Researcher: A lysine on a loop of the target, Phi92_gp183, meets both chains of this antibody Fv.

The target sequence is: MRKVNVEVLEKFKNTRDCTIGKVYEAILLEDGDIVPAPYHAFNGQVSKVEGGLAICFIDDVGDAVAFPIINKEDKLKITELN

The starting binder is: VH: EVQLQQSGPELEKPGASVKISCMASGYTFTKYIMNWVKQSNGKSLEWIGNILPGDGEIRYNQKFKDKATLTVDKSSSTAYMQLKSLTSEDSAVYYCARQSSERRGSSGLGYWGQGTSVTVSS VL: DIVMTQSPATLSVTPGDRVSLSCRASQSILFYLHWYQQKSHESPRLLIKYATQSVIPSRFSGSGSGSDFTLSINSVEPEDVGVYYCQNDTDDPETFGSGTKLEIK

The two are predicted to dock like this:
Amino acid sequence: MRKVNVEVLEKFKNTRDCTIGKVYEAILLEDGDIVPAPYHAFNGQVSKVEGGLAICFIDDVGDAVAFPIINKEDKLKITELN
Amino acid sequence: EVQLQQSGPELEKPGASVKISCMASGYTFTKYIMNWVKQSNGKSLEWIGNILPGDGEIRYNQKFKDKATLTVDKSSSTAYMQLKSLTSEDSAVYYCARQSSERRGSSGLGYWGQGTSVTVSS
Amino acid sequence: DIVMTQSPATLSVTPGDRVSLSCRASQSILFYLHWYQQKSHESPRLLIKYATQSVIPSRFSGSGSGSDFTLSINSVEPEDVGVYYCQNDTDDPETFGSGTKLEIK
């Protein structure tokens, strides 16, 4: 997993509480990565990324969001951090 | 106690329109997304769309965007779905269903109305 | 649209059996998978949200992530008769499986 910046270019379901043009500090998850806290704690069960990439960040209302980014490449701008 | 009370059964002719109501109680109506679901033949479930009453944001399943219109009346805590240009394929049970979590679109449908049967005569 | 495939279509069991119902998504949906029970002449009822989170403590448990998911019933009782649906809500449109009918032999 890697630290990235994500900018929402067009909203969709998981970015309902985001602002277009705002940059969020996020974690990019790769296939096989475990979704980190606080993005995974559903009854203490472990959630693995499978079948592509996922992104995690905190939205404008303070909610921890995590979602797969397949077919969202034109709606998000992802820039790696060092 | 969260309750969703839907309007009664409808019998309509092809080409007509019907408006189904879903009166909500026991929670803050404006804070939770209301969904609509079609059940055909007592089995097939299809998501029609949803609306967040607080800001009026609506999302439709593309399949239903020219069939269904979702509205709310905040003063009566009531959600509505209008179906237009009815055909026999619209004969189904229609449910309103509230999201489990406040403002979260992806949280499961925790509360369901009792369903409204719509029958379109041939 | 993400296709949700449930198997088996019908499951006939004896009370006390431990059973598992399968749900597969046509692409990764991470943990955005919910399970519902619908008894005859009733509305659907949410059992499990986010693949594994039980809504009410019960004999039902959920497992899986990504594209393969399982609903388990640790000891089937007669009141469990009904149809079980999985639902993806990763994005629009939300989609349901065709259901697994649970029957008592």

Modeller: That is target K13, which forms a salt bridge with light E94 and backbone hydrogen bonds with heavy G105 and light D89. All structures and outcomes here are computed, not measured. Numbering runs sequentially along each chain, and binder residues are marked heavy or light.

Researcher: Is the interaction likely to be reinforced by I to W at light position 29?

Modeller: No, it is predicted to stay about as it is. Isoleucine in this CDR-L1 position grazes target P68, while tryptophan rests against G51, P68 and I70. However, the pose shifts and light S28 loses its hydrogen bond to target E50, so gains and losses may cancel. The starting design remains the running best.

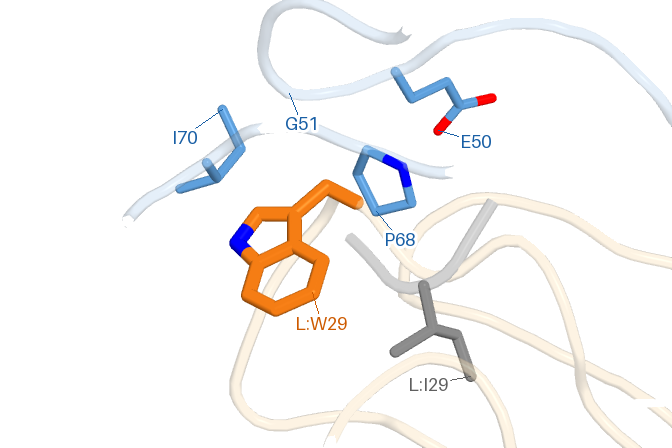
Light I to W at position 29 near target G51, P68 and I70, with the old binder overlaid on the new pose (old side chain gray, new orange, target blue). These views use one predicted model apiece and draw its polar contacts as dashes; the text goes by what most predictions agree on, which may be fewer bonds.

Researcher: Do R to Y at heavy position 103 and T to E at light position 52 together help or hurt?

Modeller: Neither, in the prediction, so neither is kept. Heavy 103 trades a salt bridge with target D17 for a hydrogen bond to N14 and packing against D63 and V65. Light 52 swaps packing against target Q45 for a backbone hydrogen bond.

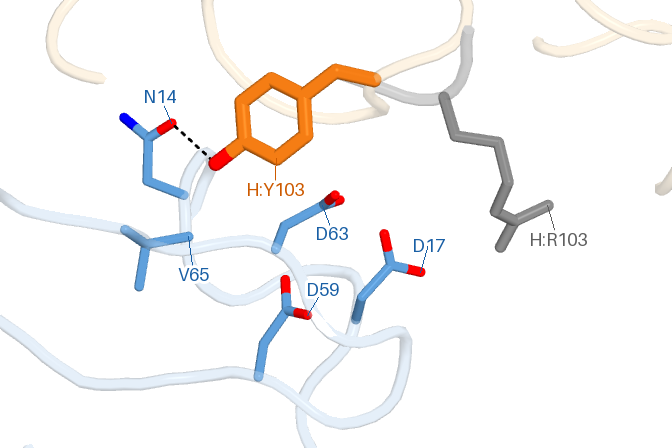
Heavy R to Y at position 103, with target N14, D17, D63 and V65.

Researcher: Does S to N at heavy position 106 undermine what the running best does well?

Modeller: No, it builds on it, improving predicted binding, and is carried forward. Both residues only brush target K13 and N14 from CDR-H3, and some light-chain packing disappears, so the contacts don't explain the gain.

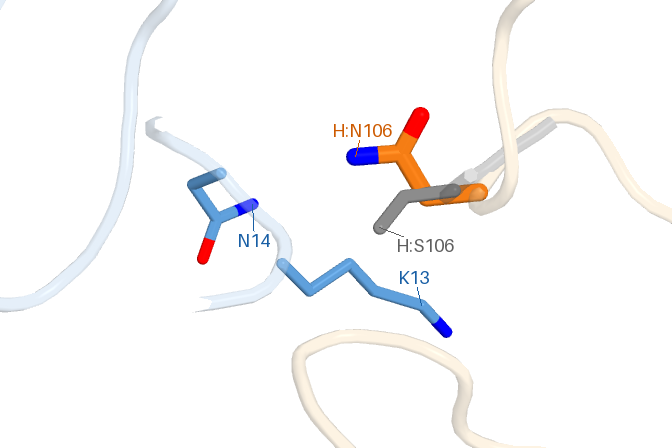
Heavy S to N at position 106, with target K13 and N14.

Researcher: Consider L to F at light position 30. Does it raise, lower or preserve binding?

Modeller: It lowers predicted binding. Leucine sits against a hydrophobic patch of target V49, A66, F67 and P68. Phenylalanine also reaches V35 and A54, but the rigid ring may fit less comfortably despite touching more. Leucine stays.

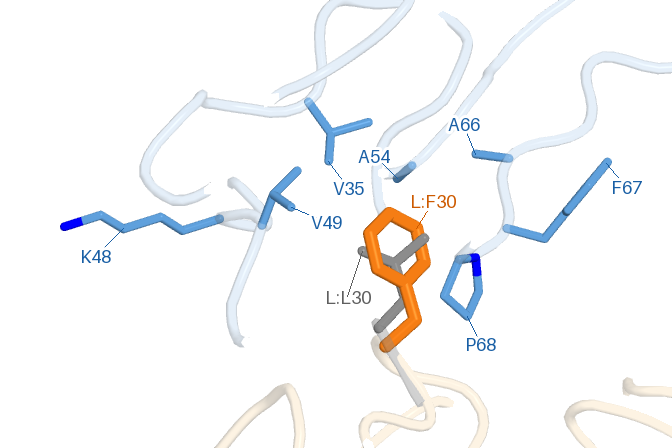
Light L to F at position 30, with target V35, V49, A54, A66, F67 and P68.

Researcher: How would you categorise E to N at heavy position 57 with L to I at light position 30?

Modeller: Affinity-reducing, as modelled, so both are dropped. Heavy 57, in CDR-H2, loses its salt bridge and packing with target R16. Isoleucine, branching nearer the backbone, keeps target F67 and P68 but misses V49 and A66. Either substitution could be responsible.

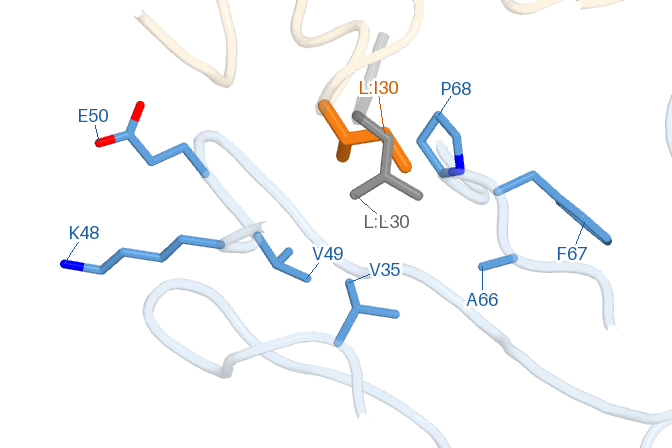
Light L to I at position 30, with target V49, A66, F67 and P68.

Researcher: Is L to Q at light position 30 likely to reinforce the interaction?

Modeller: No, it is predicted to undermine it severely. Of the target's hydrophobic patch, glutamine retains only P68. Taken together, these rounds suggest that the patch favors both leucine's shape and its nonpolar character.

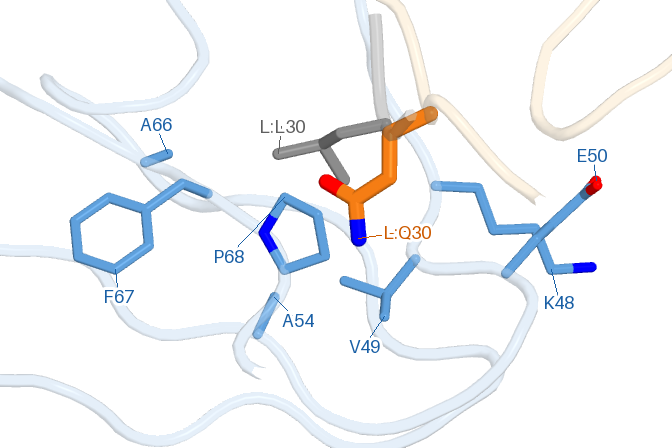
Light L to Q at position 30, with target V49, A66, F67 and P68.

Researcher: Does N to E at heavy position 106, with F to T at light position 31, help or hurt?

Modeller: It hurts predicted binding greatly. The phenylalanine lies against target H40, S47 and A66, whereas the smaller threonine hardly reaches S47. Heavy 106 moves from beside target K13 and N14 to F42, while its loop loses the D17 salt bridge and a K13 hydrogen bond. The substitutions' effects can't be separated, and both are discarded.

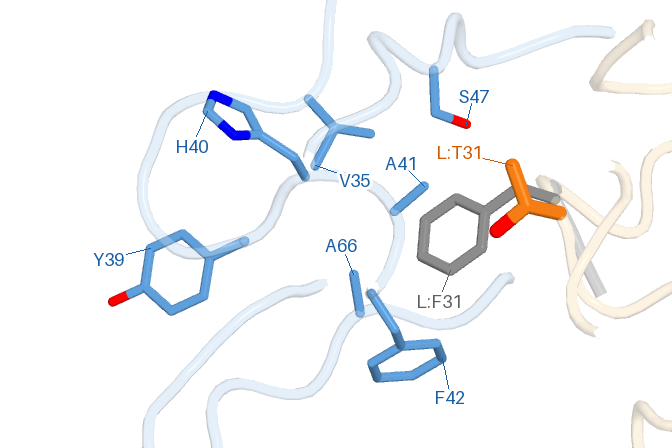
Light F to T at position 31, with target H40, S47 and A66.

Researcher: Does R to M at heavy position 103 undermine the running best?

Modeller: Yes, computed binding weakens. Arginine makes a salt bridge with target D17 and a backbone hydrogen bond to R16; uncharged methionine merely skims R16. Tyrosine also loses that bridge in its paired round but finds other partners, so the cost may come from losing contacts without replacing them.

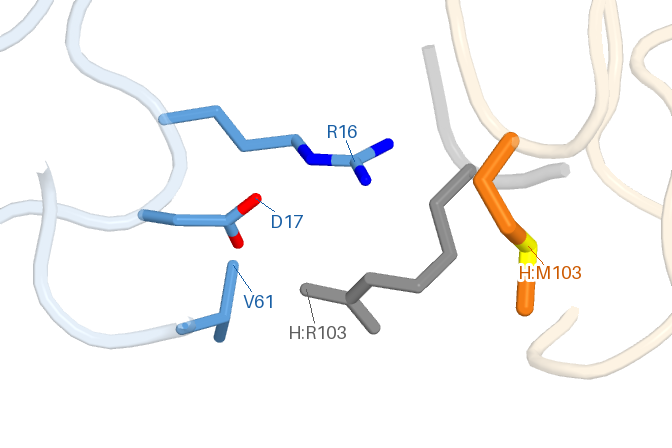
Heavy R to M at position 103, with target R16 and D17.

Researcher: Take Y to F at light position 50. Is binding raised, lowered or preserved?

Modeller: Preserved, by prediction. This CDR-L2 ring keeps target A41 and loses F42, suggesting that the hydroxyl contributes little. The running best retains tyrosine.

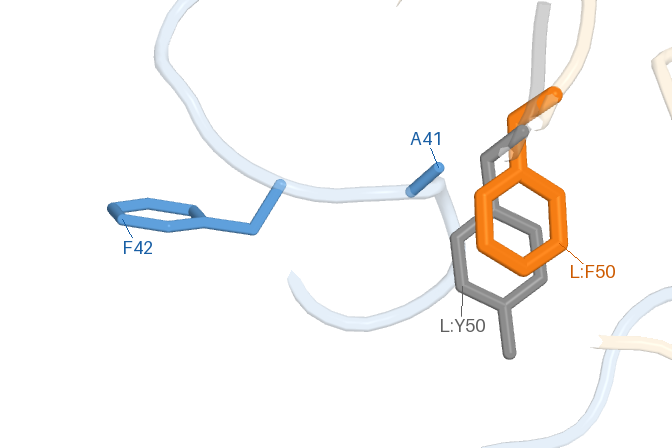
Light Y to F at position 50, with target A41 and F42.

Researcher: Is R to S at heavy position 59 affinity-enhancing, affinity-reducing or affinity-neutral?

Modeller: Affinity-neutral, as computed. In the running best, this CDR-H2 arginine only grazes target F12 and K13, so serine's lack of contact probably costs little. Arginine stays.

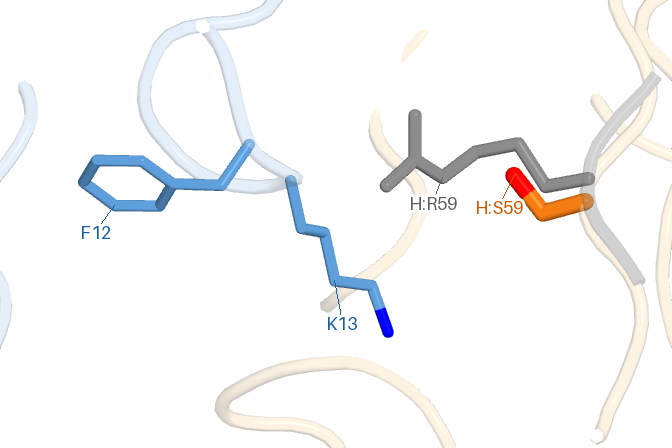
Heavy R to S at position 59, with target F12 and K13.

Researcher: Are N to L at heavy position 106 and D to Q at light position 91 likely to reinforce the interaction?

Modeller: No, predicted binding falls sharply, and both are dropped. In CDR-L3, neutral glutamine gives up aspartate's salt bridge with target K72. The leucine brushes target A64 instead of K13 and N14, and heavy G105 loses its hydrogen bond to target K13. Neither substitution can be blamed alone.

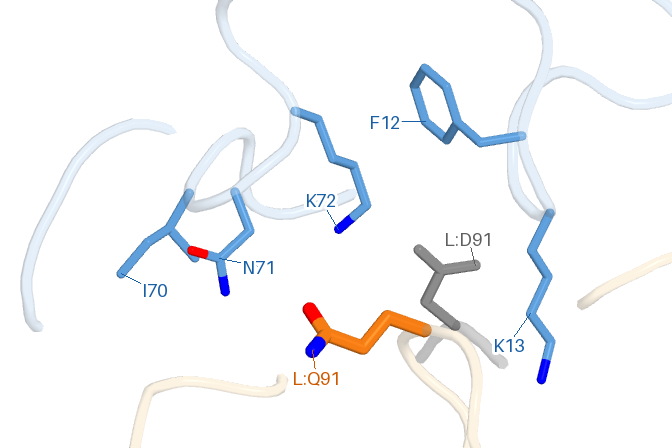
Light D to Q at position 91, with target K13, I70, N71 and K72.

Researcher: Does T to Y at light position 90 help or hurt?

Modeller: It hurts badly in the prediction. Threonine makes a backbone hydrogen bond to target N14 and touches P68. Tyrosine bonds to P68's backbone instead and spreads across N14, F67, P68 and K72. Its bulk may be hard to accommodate, though the contacts don't establish that. Threonine stays.

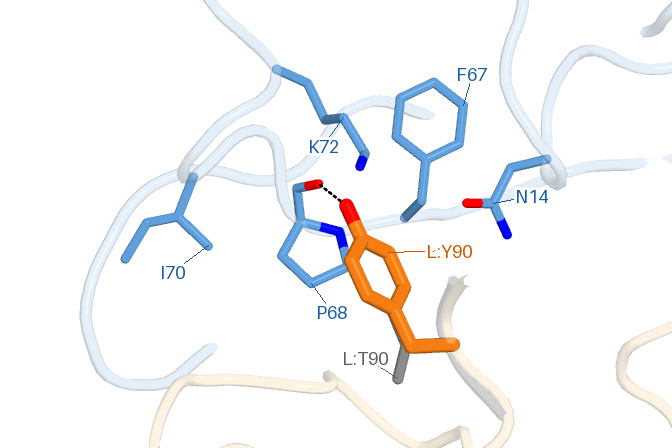
Light T to Y at position 90, with target N14, F67, P68 and K72.

Researcher: Does I to W at heavy position 33 undermine the running best's strengths?

Modeller: No, it is predicted to build on them, and joins the running best. Isoleucine in this CDR-H1 position has no stable contact, while tryptophan lies against target R16, plausibly because a broad aromatic face suits arginine's flat, charged group. Heavy D55 also gains a salt bridge with target R16, and heavy R59 settles against target K13.

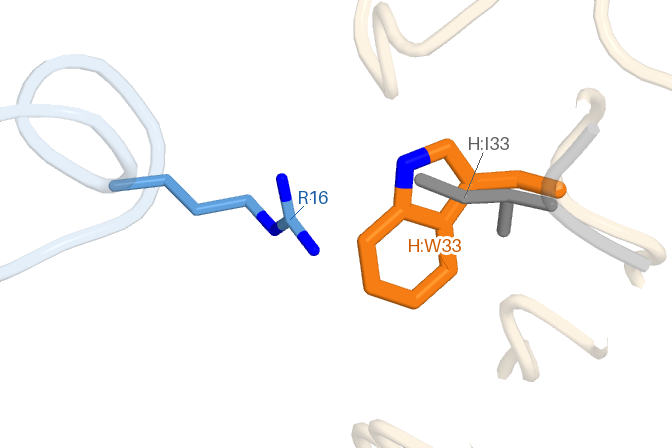
Heavy I to W at position 33, with target R16.

Researcher: Consider R to S at heavy position 104 with S to P at light position 54. Do they raise, lower or preserve binding?

Modeller: They raise predicted binding, and both are kept. The arginine scarcely reaches target D63 and A64, and its replacement has no lasting contact, nor does either residue at light 54. Elsewhere, light F31 gains packing with target A41 and Q45, and light Y50 with target A41, while light T52 loses its hydrogen bond to target Q45. The benefit may be indirect, and belongs to the pair.

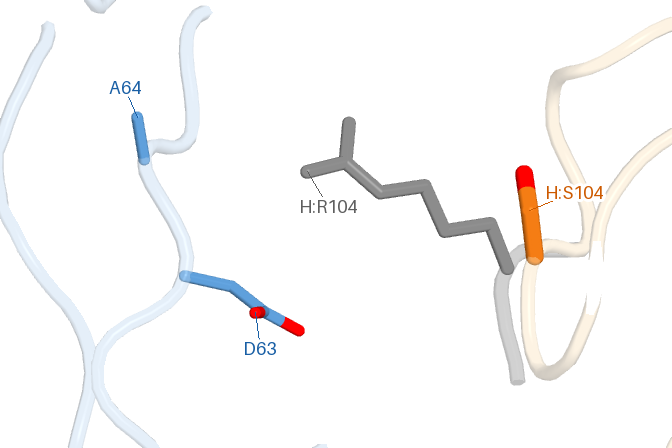
Heavy R to S at position 104, with target D63 and A64.

Researcher: How would you categorise R to L at heavy position 59?

Modeller: Strongly affinity-reducing, as modelled. Arginine now leans on target K13; leucine loses that contact, and heavy D55 loses its bridge to target R16. Since serine is tolerated in the earlier design, either arginine matters more in its new surroundings or leucine is particularly unsuitable. Arginine stays.

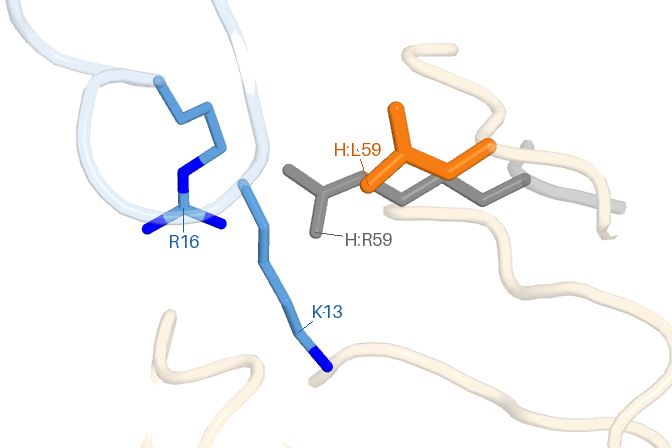
Heavy R to L at position 59, with target K13 and R16.

Researcher: Is D to S at light position 91 likely to reinforce the interaction?

Modeller: No, it is expected to undermine it. Aspartate bonds to the backbone of target K13 and pairs with K72's positive charge, while serine hardly engages either. As with the paired glutamine round, losing the negative charge is a plausible cause.

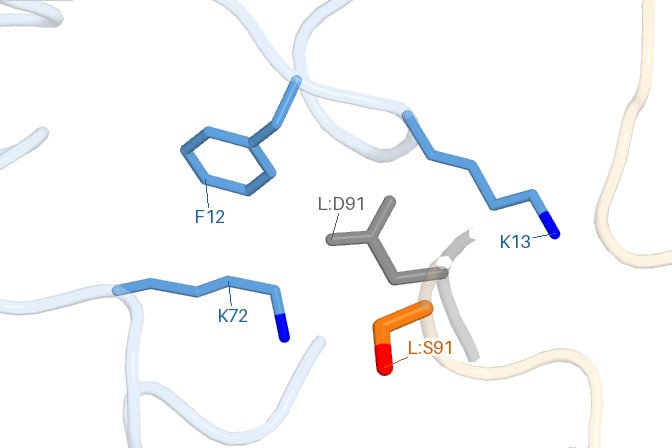
Light D to S at position 91, with target F12, K13 and K72.

Researcher: Which design is best overall?

Modeller: The one carrying heavy W33, S104 and N106 with light P54. It is predicted to bind far better than the start, with a confidently modelled interface.

Its sequence is: VH: EVQLQQSGPELEKPGASVKISCMASGYTFTKYWMNWVKQSNGKSLEWIGNILPGDGEIRYNQKFKDKATLTVDKSSSTAYMQLKSLTSEDSAVYYCARQSSERSGNSGLGYWGQGTSVTVSS VL: DIVMTQSPATLSVTPGDRVSLSCRASQSILFYLHWYQQKSHESPRLLIKYATQPVIPSRFSGSGSGSDFTLSINSVEPEDVGVYYCQNDTDDPETFGSGTKLEIK

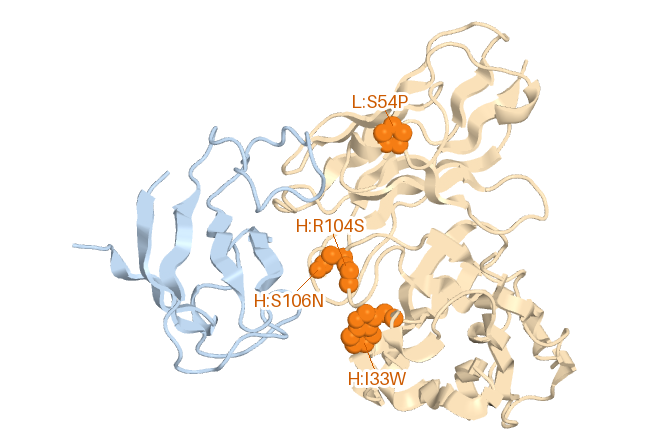
The final complex, with the target pale blue, the binder pale orange and side chains that differ from the start as orange spheres.

Researcher: What does this target want from a binder?

Modeller: The predictions favor acidic partners for its basic loops: light D91 for target K72, light D92 and E94 for target K13, and heavy D55 and E57 for target R16, alongside aromatic heavy W33. They favor leucine at light 30 on the hydrophobic patch, compact threonine at light 90, asparagine at heavy 106, and heavy S104 together with light P54. Keeping arginine at heavy 59 and 103 looks safest, as does the ring at light 31, though that last evidence comes from a paired round.

They argue against removing salt bridges without compensation, putting a polar residue at light 30 or leucine at heavy 59, and placing aromatic rings at light 30 or 90, where broader contact comes with weaker predicted binding.